Client: A phenylalanine on one strand of my target lies right against the binder's second helix. The target is a nonstructural protein from Microviridae sp., possibly just one domain.

Target sequence: MKHQVLSVYDSKAKAFAQPFFTANREIALRAFAAAVNDRELLVGKFPQDYTLYLLGEFDDELGGINMLPQPENLGLAANFKTE

Starting minibinder, 74 residues: MKMEEILAELKRLVRNSPISAQIQIEAYEEEMEALKEEGGSPEEMEKAMRQFLARMRFYYANNPEVLKLLEEAQ

Folding the sequences together gives this model.
């Protein structure tokens, strides 16, 4: 199975968080939206500071990682707020 | 303990640290919902759960309280 590899860039820390993995891009977008709409999480409290990026994919059968030539910007956390 | 209860407890124990682990919990919940909607097999759901637990053990390798909670899911 190929997993999407993602991270969140923190513009105040000027660093990417530890990577996380999702089954596909749609799940990544839904999971990030859920986190942003939780008022107790940093991405929800300061949505202007966090940006979701796709880094590549991981093959759990072959153990291979295929990184994108550069991180793909999937959107600022503020764009995922519904309230 | 049931998985739903373990997830709720995890969310309380690990708020904001690490931020990626909280998103990983949300991703697991979204994956399980997608499998239910698509008619995913019990084997697919169990694989997803085992991978999620392995990822959580990695994120919290130095947190005995979280590791103890994760053992109850196995």
């Amino acid at each position: 199975m190929k997993h999407q590899v993602l991270s969140v860039y923190d513009s105040k820390a000027k660093a990417f968080a530890q990577p996380f993995f999702t089954a596909n891009r749609e799940i990544a977008l839904r999971a990030f939206a859920a986190a942003v709409n939780d008022r107790e999480l940093l991405v929800g409290k300061f949505p202007q500071d966090y940006t979701l990026y796709l880094l590549g994919e991981f093959d759990d059968e072959l153990g291979g990682i295929n990184m994108l030539p550069q991180p793909e910007n999937l959107g600022l956390a503020a764009n995922f707020k519904t309230e | 303990m049931k998985m739903e209860e373990i997830l709720a407890e995890l969310k309380r124990l690990v708020r904001n640290s690490p931020i990626s682990a909280q998103i990983q919990i949300e991703a697991y919940e979204e994956e399980m919902e997608a499998l239910k909607e698509e008619g995913g097999s019990p084997e697919e759901m169990e694989k997803a759960m085992r991978q999620f637990l392995a990822r959580m053990r990695f994120y919290y390798a130095n947190n005995p309280e979280v590791l103890k909670l994760l053992e109850e899911a196995q």

Consultant: That is target Phe20, flanked by binder Ser20, Ile23 and Gln24. Every structure and outcome here is computed, with nothing measured. Each trial is compared with the parent sequence, the best design so far. Residues are the binder's unless I call them the target's.

Client: Would p.Arg15Gln + p.Pro18Ala lose grip on the target?

Consultant: Yes, its predicted grip loosens. Neutral Gln15 cannot keep the loop's salt bridge to target Glu40, and Ala18 loses proline's faint touch on target Gln18. Glu30 gains a salt bridge to target Arg30, apparently too little to compensate.

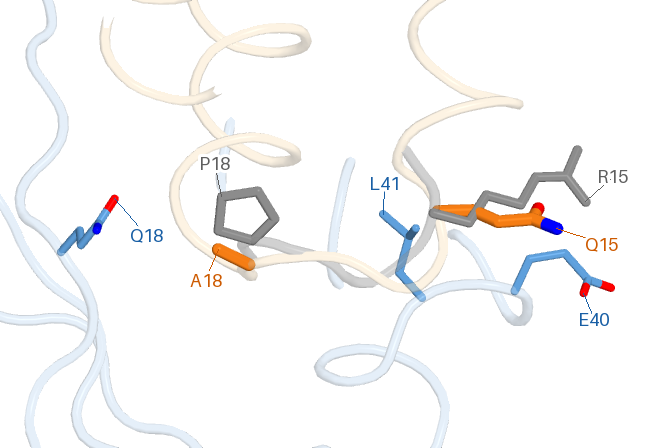
The swaps p.Arg15Gln + p.Pro18Ala near target Gln18, Glu40 and Leu41, with old side chains gray, new ones orange and target residues blue. In every panel, a dashed line is a polar contact in that particular model; the description keeps to bonds found in a majority of the models.

Client: Can I order p.Gln51Asn + p.Tyr59Phe without losing binding?

Consultant: Yes, predicted binding holds steady, though the parent sequence stays. In helix 3, the shorter Asn51 drops the hydrogen bond to target Asp60. Phe59 still rests against target Gln18 but lacks the hydroxyl that bonded to target Pro19's backbone. Neither bond seems essential.

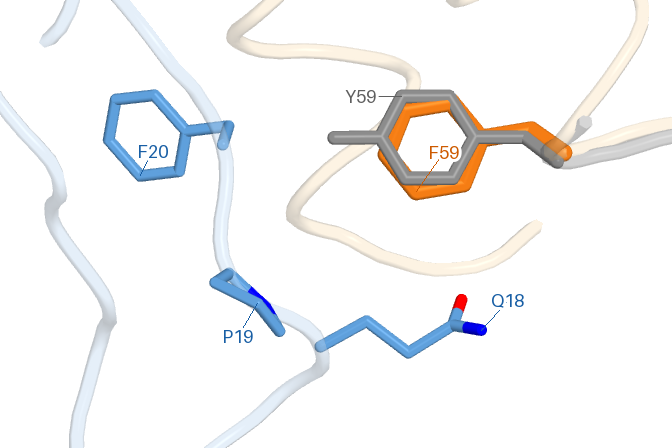
The swap p.Tyr59Phe beside target Gln18, Pro19 and Phe20.

Client: Does p.Glu26Val + p.Ala27Trp make the binder stick better?

Consultant: No, predicted binding is far worse, and no reliable complex emerges. Glu26 lay against target Ala31 and Ala34, while Ala27 just grazed target Phe21, Thr22, Ile27 and Ala31. Tryptophan may not fit there, though valine could also contribute.

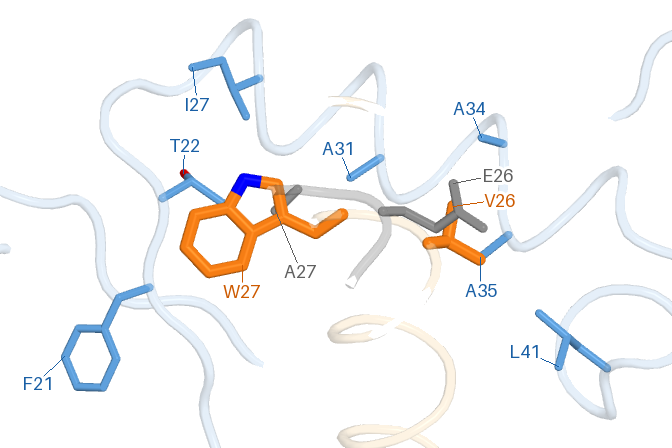
The swaps p.Glu26Val + p.Ala27Trp near target Ile27, Ala31 and Ala34.

Client: Does p.Arg15Leu + p.Ile23Glu + p.Arg55Leu + p.Tyr59Glu improve affinity?

Consultant: No, predicted affinity drops sharply, and the binder's placement becomes uncertain. Ile23 nestled among target Phe20, Ala31 and Phe32, where burying a charge is probably costly. The side chains that bonded to target Glu40, His3 and Pro19 also go, so blame is unclear.

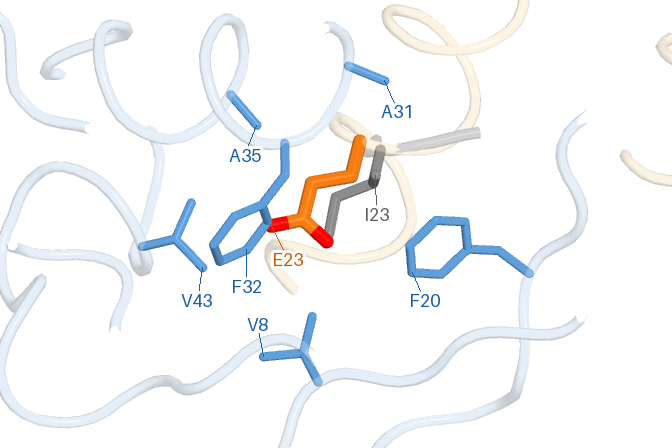
The swap p.Ile23Glu, laid onto the earlier design's pose, among target Phe20, Ala31 and Phe32.

Client: Is binding worse or better with p.Arg15Asn + p.Ser20Pro + p.Ile23Leu + p.Glu31Asp?

Consultant: Far worse in the prediction, with no trustworthy arrangement. Ser20 hydrogen-bonded to target Gln18's backbone, which proline cannot do. The other swaps remove Arg15's charge, reshape the hydrophobic residue at 23 and shorten Glu31, which lay along target Ala23 and Ile27. Any could matter.

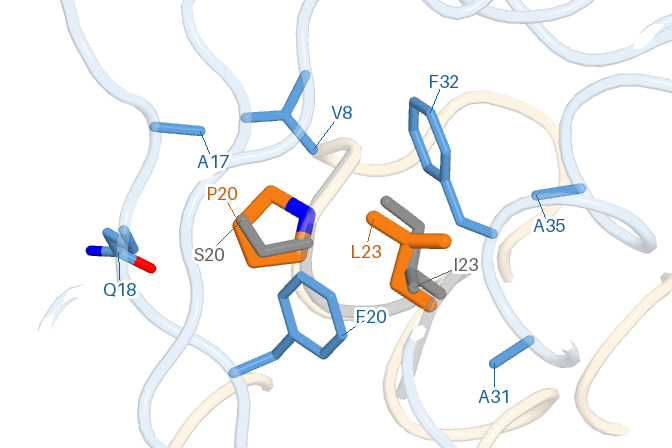
The swaps p.Ile23Leu + p.Ser20Pro near target Gln18, Phe20 and Phe32.

Client: With p.Gln22Glu + p.Glu31Arg, would the binder hold on more firmly?

Consultant: No, less firmly, as modelled. Glu22 still meets target Leu41, Arg31 still meets target Ala23 and Ile27, and Glu30 gains a salt bridge to target Arg30. The contacts don't explain the loss.

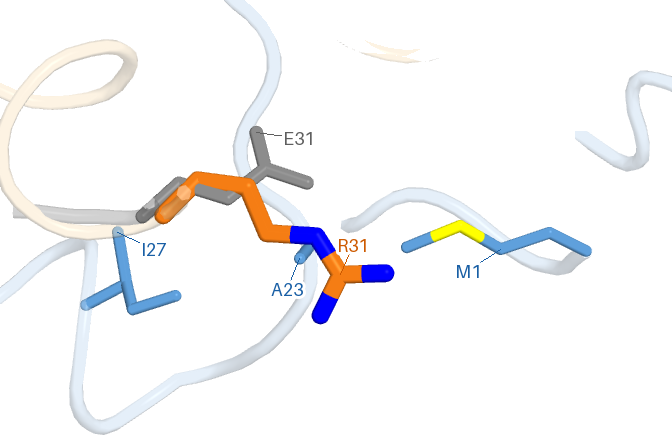
The swap p.Glu31Arg beside target Met1, Ala23 and Ile27.

Client: Would p.Gln24Leu + p.Gln51Glu lose grip?

Consultant: Yes, the computed grip loosens. Leu24 gives up glutamine's contact with target Phe20 and its hydrogen bond to target Phe21's backbone. Glu51 loses the bond to target Asp60, perhaps because like charges repel. Ile19, Ile23 and Arg55 each shed a contact too.

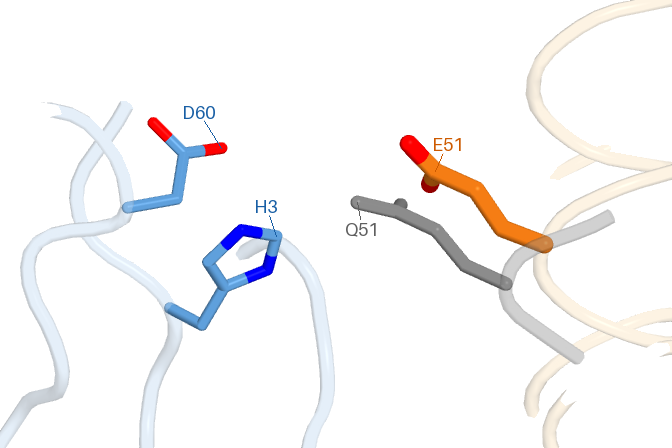
The swap p.Gln51Glu near target His3 and Asp60.

Client: Can I safely order p.Glu30Asp + p.Gln51Lys?

Consultant: No, binding is expected to fall steeply, with no dependable complex. Glu30 lay against target Arg30, and Gln51 bonded to target Asp60. Aspartate may be too short, or lysine unwelcome despite the acid nearby, but these contacts leave the collapse unexplained.

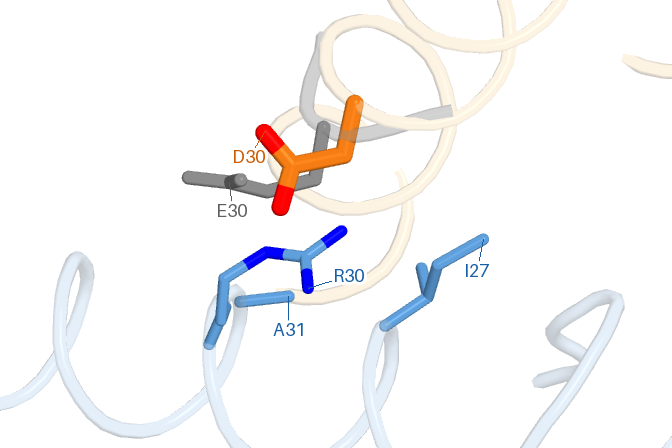
The swap p.Glu30Asp beside target Ile27, Arg30 and Ala31.

Client: Does p.Ile6Val + p.Glu26Tyr + p.Ala34Asp + p.Arg55Leu stick better?

Consultant: Yes, predicted binding improves, and this becomes the parent sequence. Tyr26 covers target Ala31, Ala34 and now Ala35, and hydrogen-bonds to target Asp38. Position 34, previously out of contact, joins Glu30 in forming salt bridges to target Arg30.

Leu55 keeps arginine's contact with target Phe21 but not its bond to target His3, Tyr59 slips off target Gln18, and Val6 stays outside the interface. The gains along the target's helix plausibly outweigh the losses, though no swap is isolated.

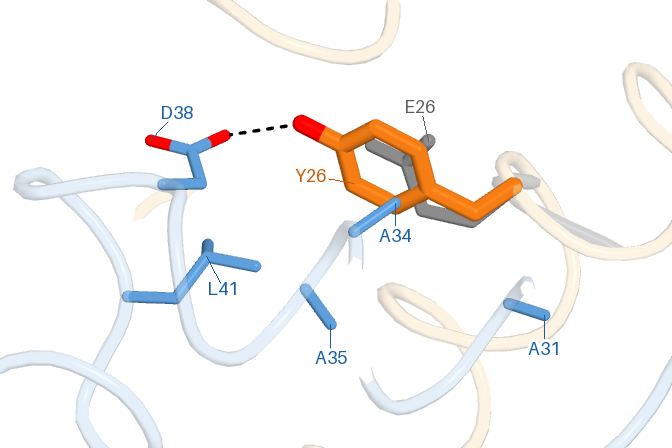
The swap p.Glu26Tyr against target Ala31, Ala34, Ala35 and Asp38.

Client: Does p.Glu31Met + p.Tyr59Arg raise affinity?

Consultant: No, predicted affinity drops. Met31 keeps target Ile27 but loses target Ala23. Arg59 preserves the bond to target Pro19's backbone, yet Lys47 and Gln51 release target Asp60, and Leu55 leaves target Phe21. Helix 3 seems to sit less well.

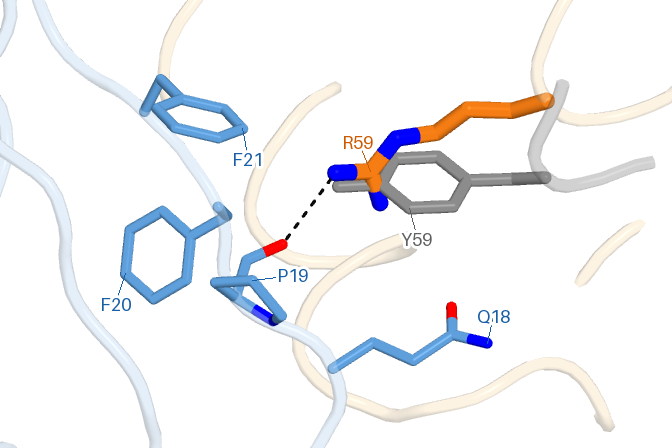
The swap p.Tyr59Arg near target Gln18, Pro19 and Phe21.

Client: Worse or better with p.Ile23Phe + p.Tyr26Leu?

Consultant: Neither; predicted binding is about unchanged, so the parent sequence stays. Phe23 keeps target Phe20 and Phe32, trading target Ala31 for Val8, Ala35 and Val43. Leu26 covers the same alanines as tyrosine but cannot bond to target Asp38, which pairs with Arg15 instead. The loop gains further contacts while Ser20 leaves target Phe20, so gains and losses may cancel.

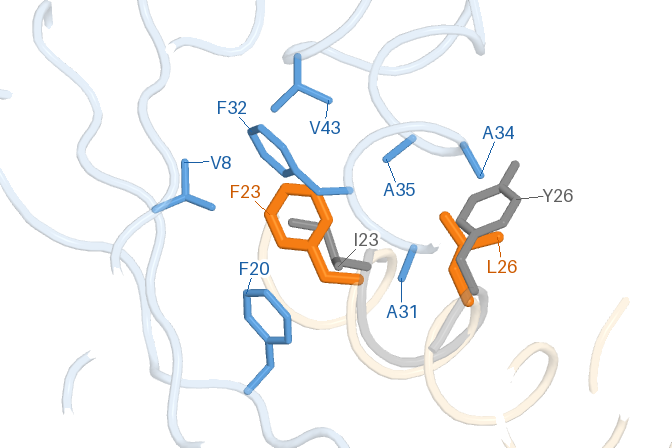
The swaps p.Ile23Phe + p.Tyr26Leu among target Val8, Phe20, Phe32 and Ala35.

Client: Would p.Ala27Met + p.Glu31Pro hold on more firmly?

Consultant: No, far less firmly by prediction, and without a credible placement. Methionine may crowd the spot where Ala27 brushed the target. Proline removes Glu31's reach to target Ala23 and Ile27 and probably distorts helix 2.

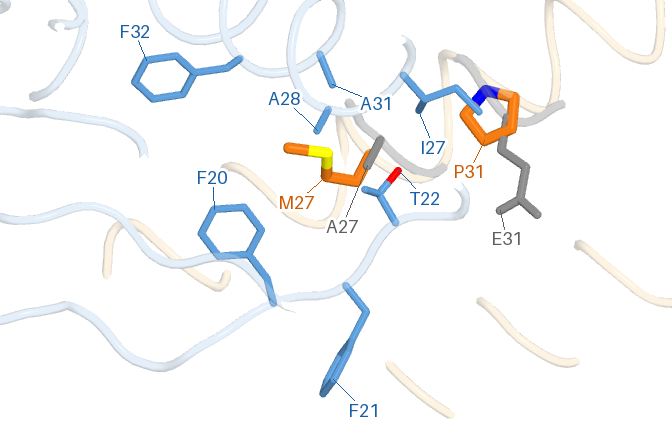
The swaps p.Ala27Met + p.Glu31Pro near target Thr22, Ile27 and Ala31.

Client: Would p.Pro18Ala + p.Ile19Phe lose grip?

Consultant: No, its modelled grip stays about the same, and neither swap is kept. Ala18 skims target Gln18 as proline did. Phe19 retains target Val43 and Tyr50, exchanging target Val8 for Leu42, so this patch seems to accept either hydrophobic shape. Since alanine is tolerated here, the first trial's loss more likely came from replacing Arg15.

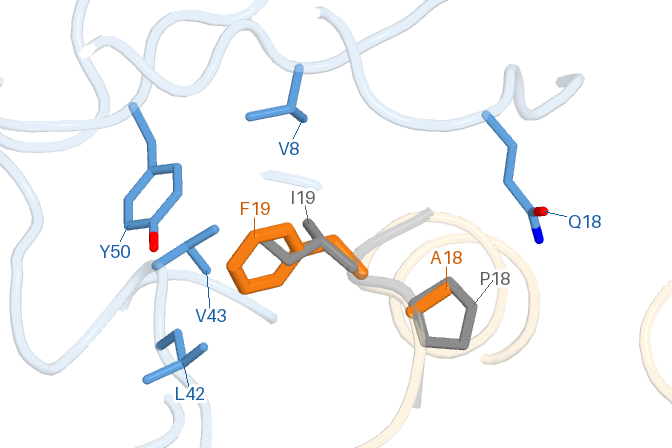
The swaps p.Ile19Phe + p.Pro18Ala near target Val8, Leu42, Val43 and Tyr50.

Client: Can I order p.Pro18Asn + p.Gln51Phe without losing binding?

Consultant: Yes, predicted binding improves, and both swaps enter the parent sequence. Asn18 turns a glancing touch on target Gln18 into a hydrogen bond. Phe51 gives up the bond to target Asp60 and settles against target His3 and Phe21, whose rings plausibly suit an aromatic neighbor. Tyr59 also regains target Gln18. Either swap could supply the gain.

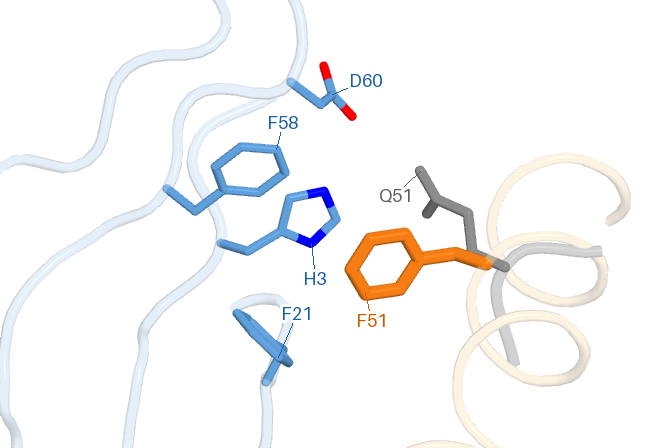
The swap p.Gln51Phe beside target His3, Phe21 and Asp60.

Client: Does p.Gln22Ala + p.Tyr26Arg stick better?

Consultant: Yes, computed binding improves, making this the parent sequence. Arg26's long stem covers target Ala31, Ala34 and Ala35, while its charged tip replaces the hydrogen bond to target Asp38 with a salt bridge. Ala22 only grazes target Leu41, where glutamine made fuller contact. That may leave room for Asn16, which now meets that leucine and bonds to the backbone of target Glu40 and Leu42.

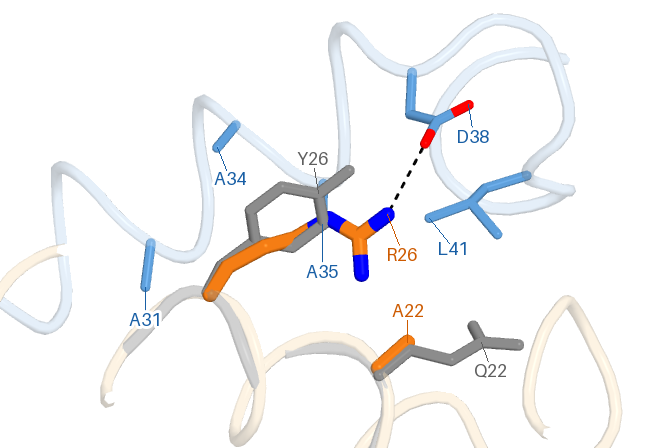
The swaps p.Tyr26Arg + p.Gln22Ala near target Ala34, Asp38 and Leu41.

Client: Does p.Arg15Ala + p.Arg26Tyr + p.Phe51Gln + p.Leu55Arg improve affinity?

Consultant: No, predicted affinity drops. The salt bridges to target Glu40 and Asp38 go, as do Asn16's contacts and Phe51's ring stacking. Tyr26, Gln51 and Arg55 restore hydrogen bonds to target Asp38, Asp60 and His3, but these appear to be a poor exchange.

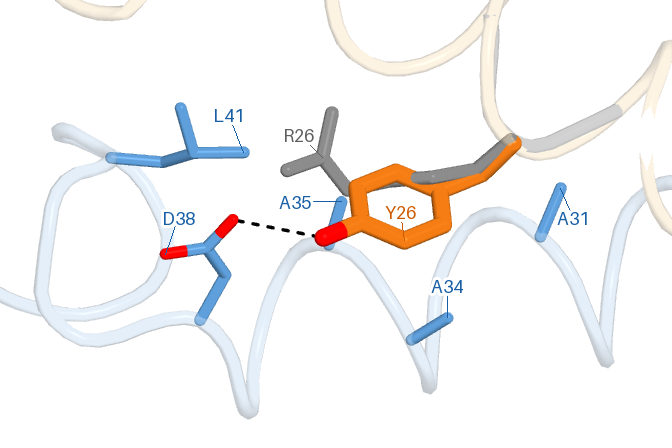
The swap p.Arg26Tyr beside target Ala34, Ala35 and Asp38.

Client: Worse or better with p.Ile19Phe + p.Ala27Val + p.Glu31Asp + p.Phe51Pro?

Consultant: Far worse, as predicted. Pro51 loses target His3 and Phe21 and may kink helix 3, while Lys47 releases target Asp60. Asp31 loses target Ala23 and scarcely reaches target Ile27. Val27 presses against target Phe20, Thr22 and Ala31, possibly wedging the helix away. Phe19, tolerated earlier, keeps isoleucine's partners and adds target Ala17, making it the least likely cause.

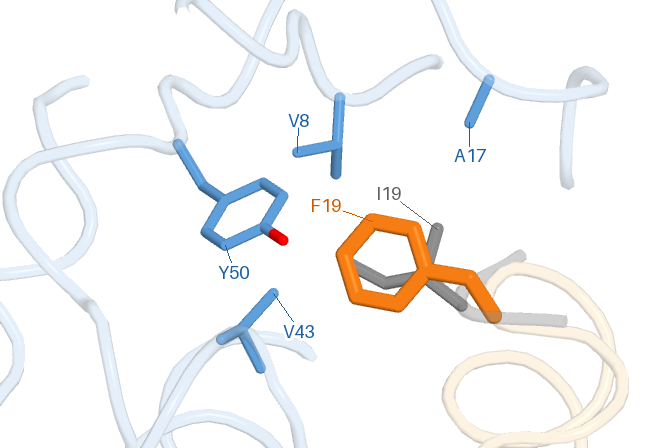
The swap p.Ile19Phe among target Val8, Ala17, Val43 and Tyr50.

Client: Which design comes out best, and what does this target want?

Consultant: The best carries p.Ile6Val + p.Pro18Asn + p.Gln22Ala + p.Glu26Arg + p.Ala34Asp + p.Gln51Phe + p.Arg55Leu. It is predicted to bind far better than the start, with a confidently modelled interface.

Final sequence: MKMEEVLAELKRLVRNSNISAAIQIRAYEEEMEDLKEEGGSPEEMEKAMRFFLALMRFYYANNPEVLKLLEEAQ

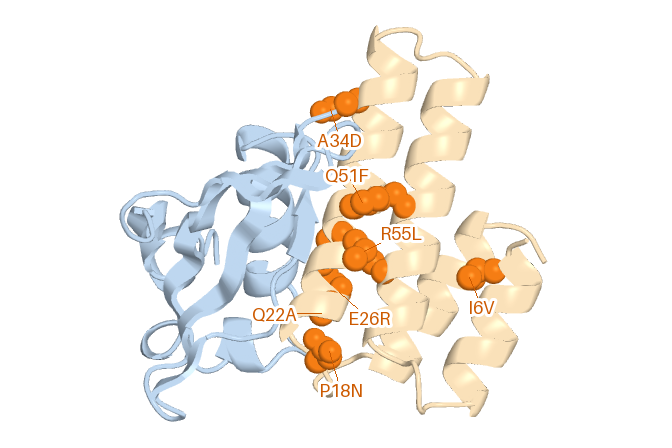
The whole final complex, with the target pale blue, the binder pale orange and side chains that differ from the start as orange spheres.

The predictions favor hydrophobic side chains at 19 and 23, against target Val8, Phe20, Phe32, Val43 and Tyr50. Beside them, polar Asn18, Ser20 and Gln24 bond to target Gln18 and Phe21. Around this core they favor complementary charges: Arg15 for target Glu40, Arg26 for target Asp38, Glu30 and Asp34 for target Arg30, and Lys47 for target Asp60. They also favor small Ala22 near Asn16, and nonpolar Phe51 and Leu55 over target Phe21.

They argue against enlarging Ala27, replacing Arg15 or Glu31, putting a charge at 23 or 51, and introducing proline into the contacting helices. Every trial combines swaps, so each preference remains an inference.